# Designing a minibinder against a GNAT acetyltransferase

The target is a GNAT family N-acetyltransferase from Vibrionaceae, possibly a single domain of the protein. Its binding site combines a helix face, an exposed strand and nearby loops.

Target sequence: MSSFVIRCAEKQDIHSIYQLEAEAFADHGYQHFFFRQAYDCWSQNLFVAKKETDNLGFILSVPALNTASRDGWILSLAVSKLARGQGVAKSLLNHVIEKSKDHYDRLLLTVDPENQAALTLYQSVGFQVIAEELDYFGEGEARLQMAYLL

Starting binder: MLPDEMAEILREFFATSADGERWEYGDWAFFKVGERYFAEHREDPDAPFITVANGKSPDAMIAKLAAFLEENGLEPRPN

Here is the predicted structure of the unmutated complex.
Amino acid sequence: MSSFVIRCAEKQDIHSIYQLEAEAFADHGYQHFFFRQAYDCWSQNLFVAKKETDNLGFILSVPALNTASRDGWILSLAVSKLARGQGVAKSLLNHVIEKSKDHYDRLLLTVDPENQAALTLYQSVGFQVIAEELDYFGEGEARLQMAYLL
Amino acid sequence: MLPDEMAEILREFFATSADGERWEYGDWAFFKVGERYFAEHREDPDAPFITVANGKSPDAMIAKLAAFLEENGLEPRPN
């Protein structure tokens, strides 16, 4: 049985969110200053999974202005290596999905085509591959775009 | 084990299909988007489709699919 809770991030969580990001994505991750601004802009969409004093993971979703549909983008999801196997990532995803039902028509994210674990995770909660972009973050940075329909 | 017949059907499908066009075959699904080719599998009709192989050409995906089938003792058959 999981004993972690999911809540909106508070300012004191920003450092640990960055540490989780850096562990998960290394030189491809967002920098610390990004999370400070994300807190200011989207604090109601920045969630942490917390067990006692430890942040086990986080998820950030943001609205995109789109003339065709109301899109929410999951910009980052990371879970501590020490928290694997406790359902943290799936719980964070399901939390965002539930919070998004009245606000978006779909949730979007990108994933590295070679990241089988992430691809399996997203598909297990209902995301589907809808596109590939070969140079999403620059030359050679292929990403799959995935969507969850709300 | 991926039968040679199924591999040829997949090659034909990919040669003629549109981007994003899905072919569902029992608990299997196949499609391409961009330059990438996918095989997906679901454990039952109520489960989500999960990617089990993807590659940058039909043959690359087919090779990964064949390896997946061998490892898991599966065959791509309708229900």

All structures and outcomes here are computed predictions, not laboratory measurements. Each design is compared with the parent sequence, meaning the best binder so far. Residues numbered above 100 belong to the target, and all others to the 79-residue binder.

## Design 1

Q: Ala29 has no stable target contact, and Glu40 hydrogen-bonds to Gln123. What does A29E + E40D do?

A: Predicted affinity increases, and both mutations are kept. Glu29 makes no lasting contact and the shorter Asp40 only grazes Gln123. However, Arg22 gains a hydrogen bond to the Val129 backbone and Ile50 reaches Ser124, so the benefit may be indirect.

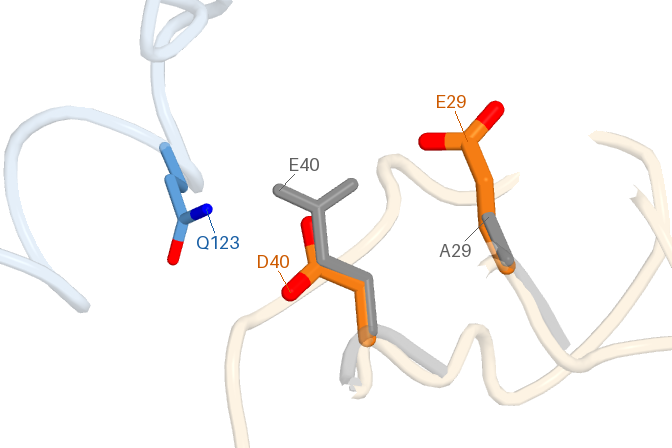
E40D and A29E with Gln123, showing old side chains in gray, new ones in orange and target residues in blue. The close-ups each come from a single predicted structure, whose polar contacts are dashed; the discussion ignores those that don't recur across predictions.

## Design 2

Q: Glu35 makes a backbone hydrogen bond to Glu132 and touches Leu134, while Ile50 rests on Thr120, Gln123 and Ser124. How does E35A + I50M fare?

A: It is expected to reduce affinity. Both positions keep their partners, but Pro48 loses Ser124. Flexible methionine may seat this region less well, though the alanine could also contribute.

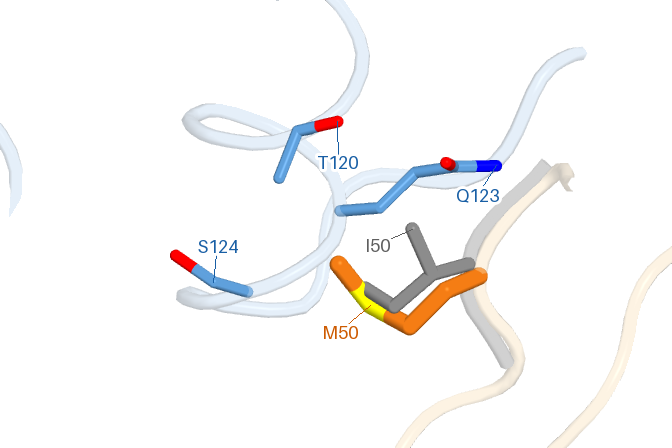
I50M with Thr120, Gln123 and Ser124.

## Design 3

Q: Ile50 lies against the target helix, Asn54 hydrogen-bonds to the Pro113 backbone, and Gly55 has no stable contact. What follows from I50L + N54Q + G55A?

A: The trio is predicted to be helpful and joins the parent sequence. Leu50 keeps Thr120 and Gln123 but releases Ser124, Gln54 retains the bond, and Ala55 stays clear. Asp40 now hydrogen-bonds to Gln123 and Val33 adds Val129, suggesting a better overall fit that no single mutation can claim.

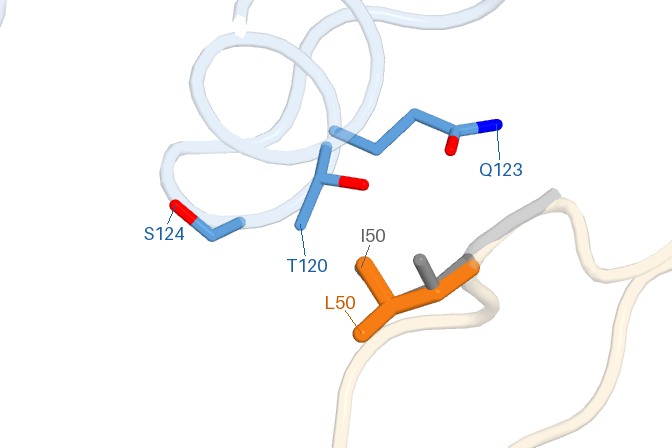
I50L with Thr120, Gln123 and Ser124.

## Design 4

Q: Val33 covers Val129 and Ala131, Gly34 grazes Glu132, and Leu50 sits on Thr120 and Gln123. What about V33T + G34Q + L50H?

A: Predicted affinity decreases sharply. Thr33 trades its nonpolar partners for a hydrogen bond to Glu132, which Gln34 only brushes. His50 shifts from Thr120 to Ser124, and Asp40 loses its bond. The new polar contact probably cannot repay the lost hydrophobic packing.

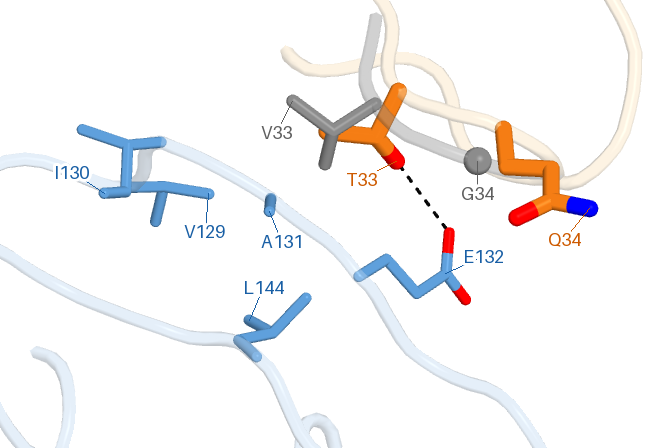
V33T and G34Q with Val129, Ile130, Ala131, Glu132 and Leu144.

## Design 5

Q: Phe38 leans on Leu144, Phe49 skims Gln123, and Leu50 meets the helix. What is the effect of F38D + F49W + L50V?

A: The combination is predicted to be very harmful. No reliable binding pose emerges, so new contacts cannot be read. Placing a charge against hydrophobic Leu144 is one plausible cause.

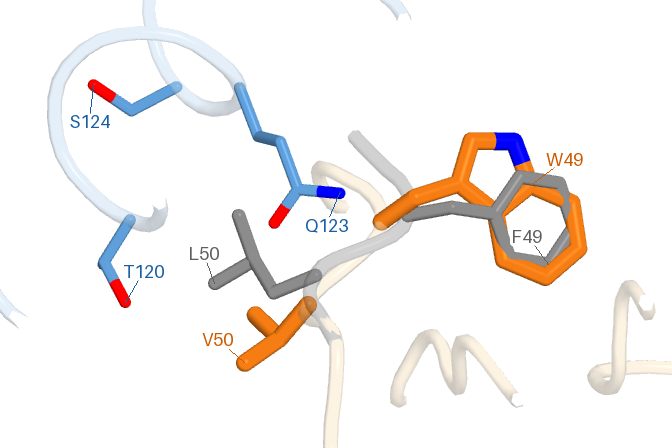
L50V and F49W overlaid on the parent pose, with Thr120, Gln123 and Ser124.

## Design 6

Q: Thr51 makes backbone hydrogen bonds to Gln116 and Gln123, bonds to Gln123 through its side chain, and touches Leu119. With Phe38 on Leu144, what does F38L + T51Q do?

A: It is expected to reduce affinity greatly. Leu38 loses Leu144, and Gln51 keeps only Leu119 and the backbone bond to Gln123. Leucine may reach too little, while glutamine may fit poorly where compact threonine sits.

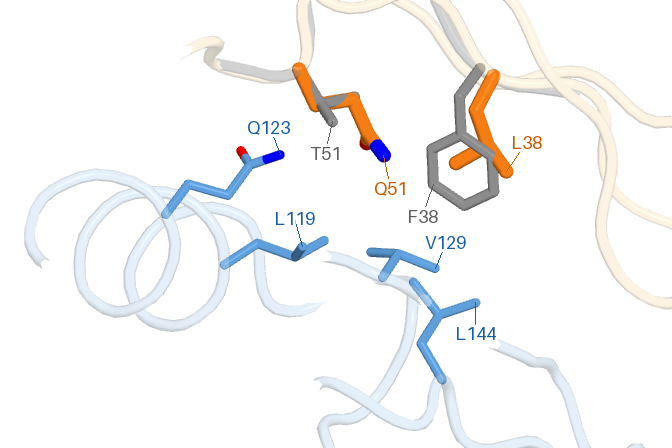
T51Q and F38L with Leu119, Gln123, Val129 and Leu144.

## Design 7

Q: Arg36 lies against Pro113 and Glu132 and forms salt bridges with Glu114 and Glu132. Gln54 bonds to the Pro113 backbone. How does R36K + Q54S compare?

A: Predicted affinity decreases steeply, and the binder's placement becomes uncertain. Lysine keeps the charge but lacks arginine's broad guanidinium group, and serine may be too short to reach Pro113. Either could matter.

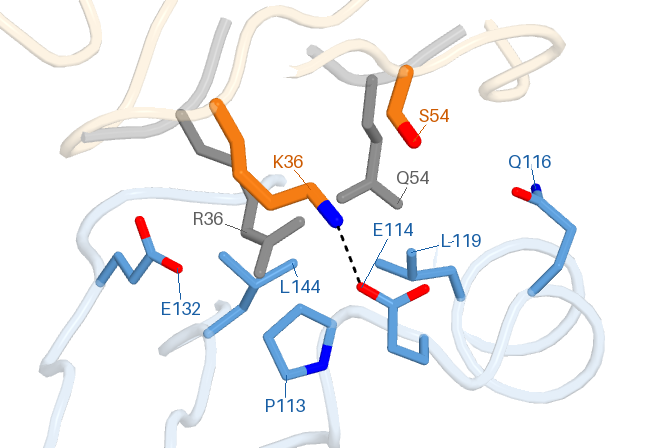
R36K and Q54S with Pro113, Glu114, Gln116, Leu119, Glu132 and Leu144.

## Design 8

Q: Pro48 rests on Ser124, and Leu50 on Thr120 and Gln123. What happens with P48Q + L50N?

A: This pair is predicted to be harmful. Both new residues make only glancing contacts around Gln123 and Ser124. Although the helix face is polar, it seems to favor nonpolar side chains lying across it.

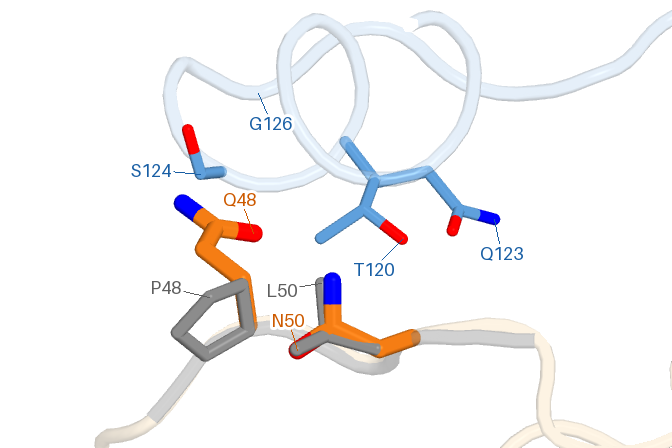
L50N and P48Q with Thr120, Gln123, Ser124 and Gly126.

## Design 9

Q: Glu8, in the binder's first helix, has no stable contact, while Glu35 meets Glu132 and Leu134. What does E8D + E35R change?

A: Predicted affinity stays about level, and the parent sequence stands. Asp8 remains off the interface and Arg35 keeps both contacts. Charge reversal is probably tolerated because the hydrogen bond uses the backbone.

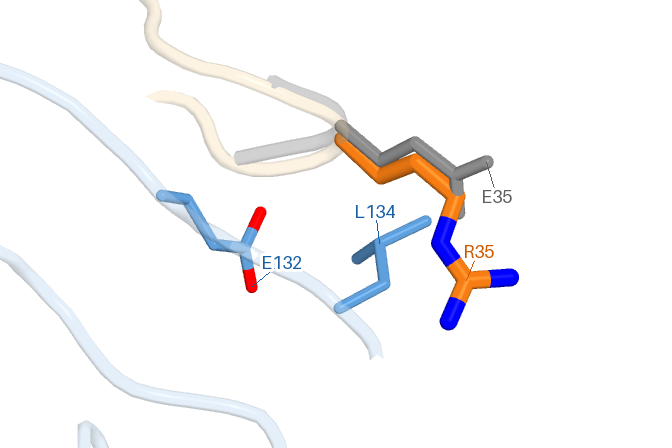
E35R with Glu132 and Leu134.

## Design 10

Q: Glu24, on the binder's first strand, has no lasting contact, and Glu35 again meets Glu132 and Leu134. What about E24Q + E35R?

A: The pair is predicted to be harmless but is not adopted. Gln24 gains no partner, and Arg35 again preserves the contacts without adding a salt bridge. Charge appears to matter little here.

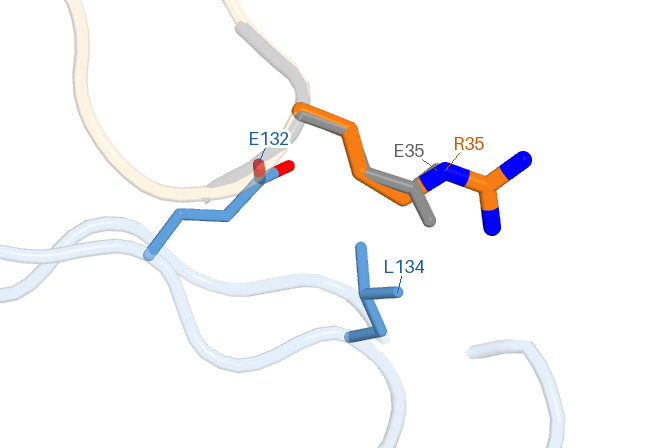
E35R beside Glu132 and Leu134.

## Design 11

Q: Arg22 hydrogen-bonds to the Val129 backbone, and Leu50 covers Thr120 and Gln123. How does R22F + L50F fare?

A: A large decrease in affinity is predicted, with no dependable pose. A phenylalanine side chain cannot supply the hydrogen bond at position 22 and may be too bulky at 50.

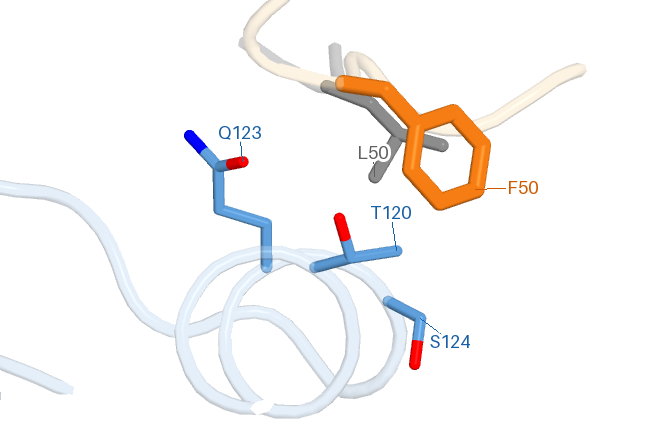
L50F overlaid on the parent pose, with Thr120, Gln123 and Ser124.

## Design 12

Q: Pro76 and Arg77, in the binder's tail, have no stable target contacts. What does P76V + R77K do?

A: It is expected to enhance affinity, and both mutations enter the parent sequence. Neither new residue engages the target, and Val33 loses Val129. The contacts do not explain the gain.

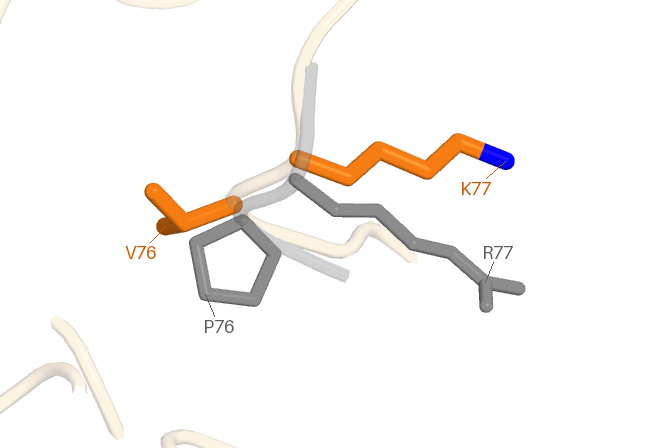
P76V and R77K, with no target residue near enough to draw.

## Design 13

Q: Arg36 pairs with Glu114 and Glu132, while Pro48 touches Ser124. What follows from R36K + P48T?

A: Predicted affinity decreases greatly. Lys36 retains Pro113 and Glu132 but loses the Glu114 salt bridge. Thr48 exchanges Ser124 for a hydrogen bond to the Gln123 backbone. Together with design 7, this suggests positive charge alone is insufficient at 36, though neither design isolates it.

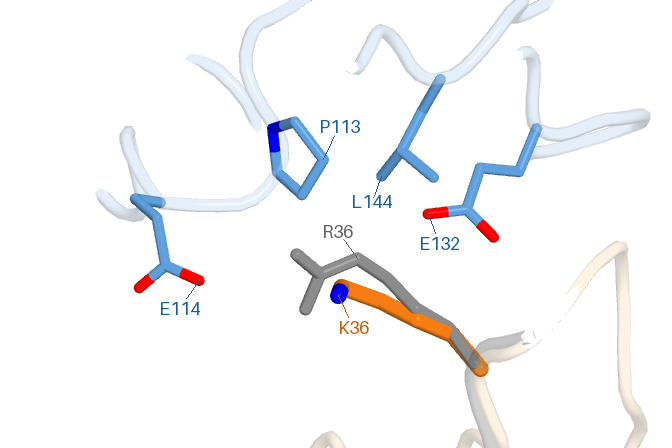
R36K with Pro113, Glu114, Glu132 and Leu144.

## Design 14

Q: Arg22 bonds to the Val129 backbone, and Gly34 lightly touches Glu132. What is the result of R22S + G34A?

A: These mutations are predicted to be strongly harmful, leaving the pose unresolved. Serine probably cannot span the distance to Val129, and alanine may strain a loop suited to glycine.

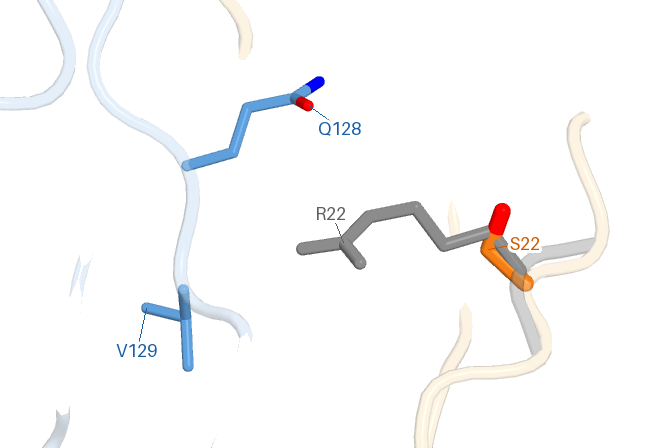
R22S overlaid on the parent pose, with Gln128 and Val129.

## Design 15

Q: Arg36 bridges Glu114 and Glu132, and Gln54 bonds to the Pro113 backbone. What about R36H + Q54H?

A: Affinity is predicted to decrease sharply. His54 preserves the bond and Leu50 adds Ser124. His36 still touches Pro113 and hydrogen-bonds to Glu132, but both salt bridges vanish. Short, mostly neutral histidine likely serves this acidic patch poorly.

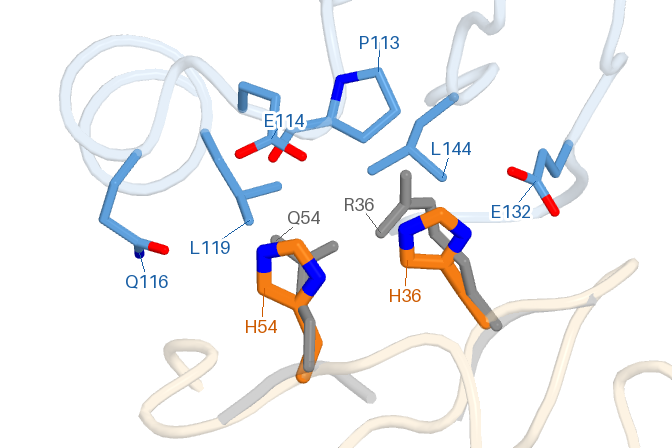
R36H and Q54H with Pro113, Glu114, Gln116, Leu119, Glu132 and Leu144.

## Design 16

Q: Phe38 touches Leu144, Phe49 grazes Gln123, and Thr51 engages Gln116, Leu119 and Gln123. How does F38L + F49W + T51I compare?

A: The set is expected to reduce affinity. Leu38 scarcely reaches Leu144, and Leu50 loses Gln123, although Trp49 gains a backbone bond to it. Ile51 keeps both backbone bonds and packs against Leu119 and Gln123, but lacks the side-chain hydrogen bond. Its threonine-like branching may explain the milder loss than in design 6.

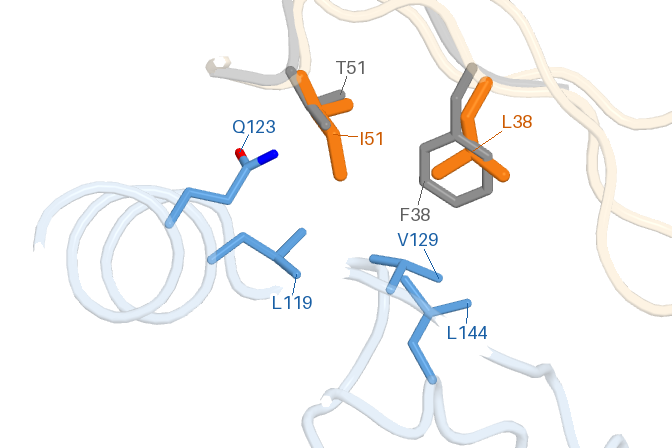
T51I and F38L with Leu119, Gln123, Val129 and Leu144.

## Design 17

Q: Arg22 bonds to Val129, Asp40 bonds to Gln123, and Phe49 brushes Gln123. What does R22Q + D40E + F49H do?

A: Predicted affinity decreases markedly. Glu40 and His49 preserve their contacts, but Gln22 loses Val129 and Thr51 loses its bond to Gln116. As in designs 11 and 14, removing arginine's long reach is a likely contributor.

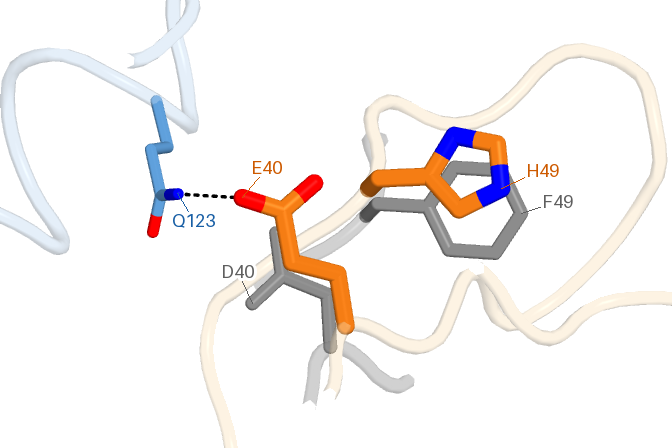
D40E and F49H with Gln123.

## Design 18

Q: Glu35 meets Glu132 and Leu134, Asp40 bonds to Gln123, and Gln54 to Pro113. What happens with E35M + D40N + Q54E?

A: The trio is predicted to be very harmful. Met35 keeps its contacts, but Asn40 only skims Gln123, Glu54 disengages, and Thr51 loses Gln116 and Leu119. Charged glutamate cannot donate a hydrogen bond to a backbone carbonyl, which may loosen this end of the interface.

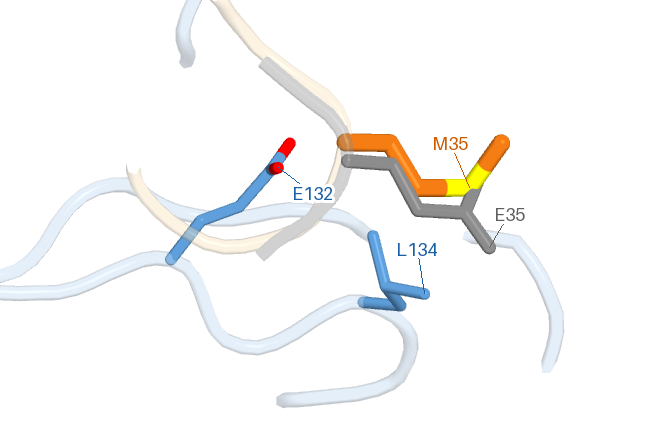
E35M with Glu132 and Leu134.

## What this target wants

Design 12 is best overall, carrying A29E + E40D + I50L + N54Q + G55A + P76V + R77K. Its predicted affinity is far above the starting binder's, and its interface is modelled with confidence.

Final binder: MLPDEMAEILREFFATSADGERWEYGDWEFFKVGERYFADHREDPDAPFLTVAQAKSPDAMIAKLAAFLEENGLEVKPN

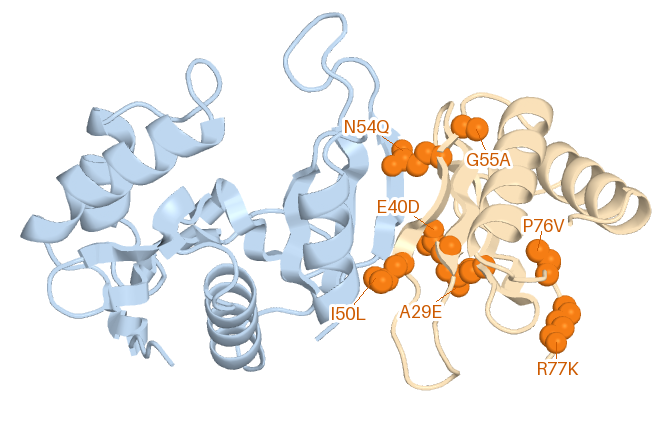
The final complex, with the target pale blue, the binder pale orange and side chains that differ from the start as orange spheres.

Because mutations come in groups, each position's preference is an inference. The predictions favor Arg36 between the target's Glu114 and Glu132, Arg22 reaching the Val129 backbone, and a hydrogen-bond donor such as Gln54 facing Pro113. They also favor hydrophobic cover along the target's strands: Phe31 on Val129, Val33 on Ala131 and Phe38 on Leu144.

Against the target helix, the preferred set is nonpolar Pro48 and Leu50, compact Thr51 with its hydroxyl, and Asp40 bonding to Gln123. Position 35 works largely through its backbone and tolerates charge reversal.

The predictions argue against replacing Arg22 or Arg36, shrinking Phe38, enlarging Gly34, putting polar or aromatic side chains at 50, and placing an acid at 54.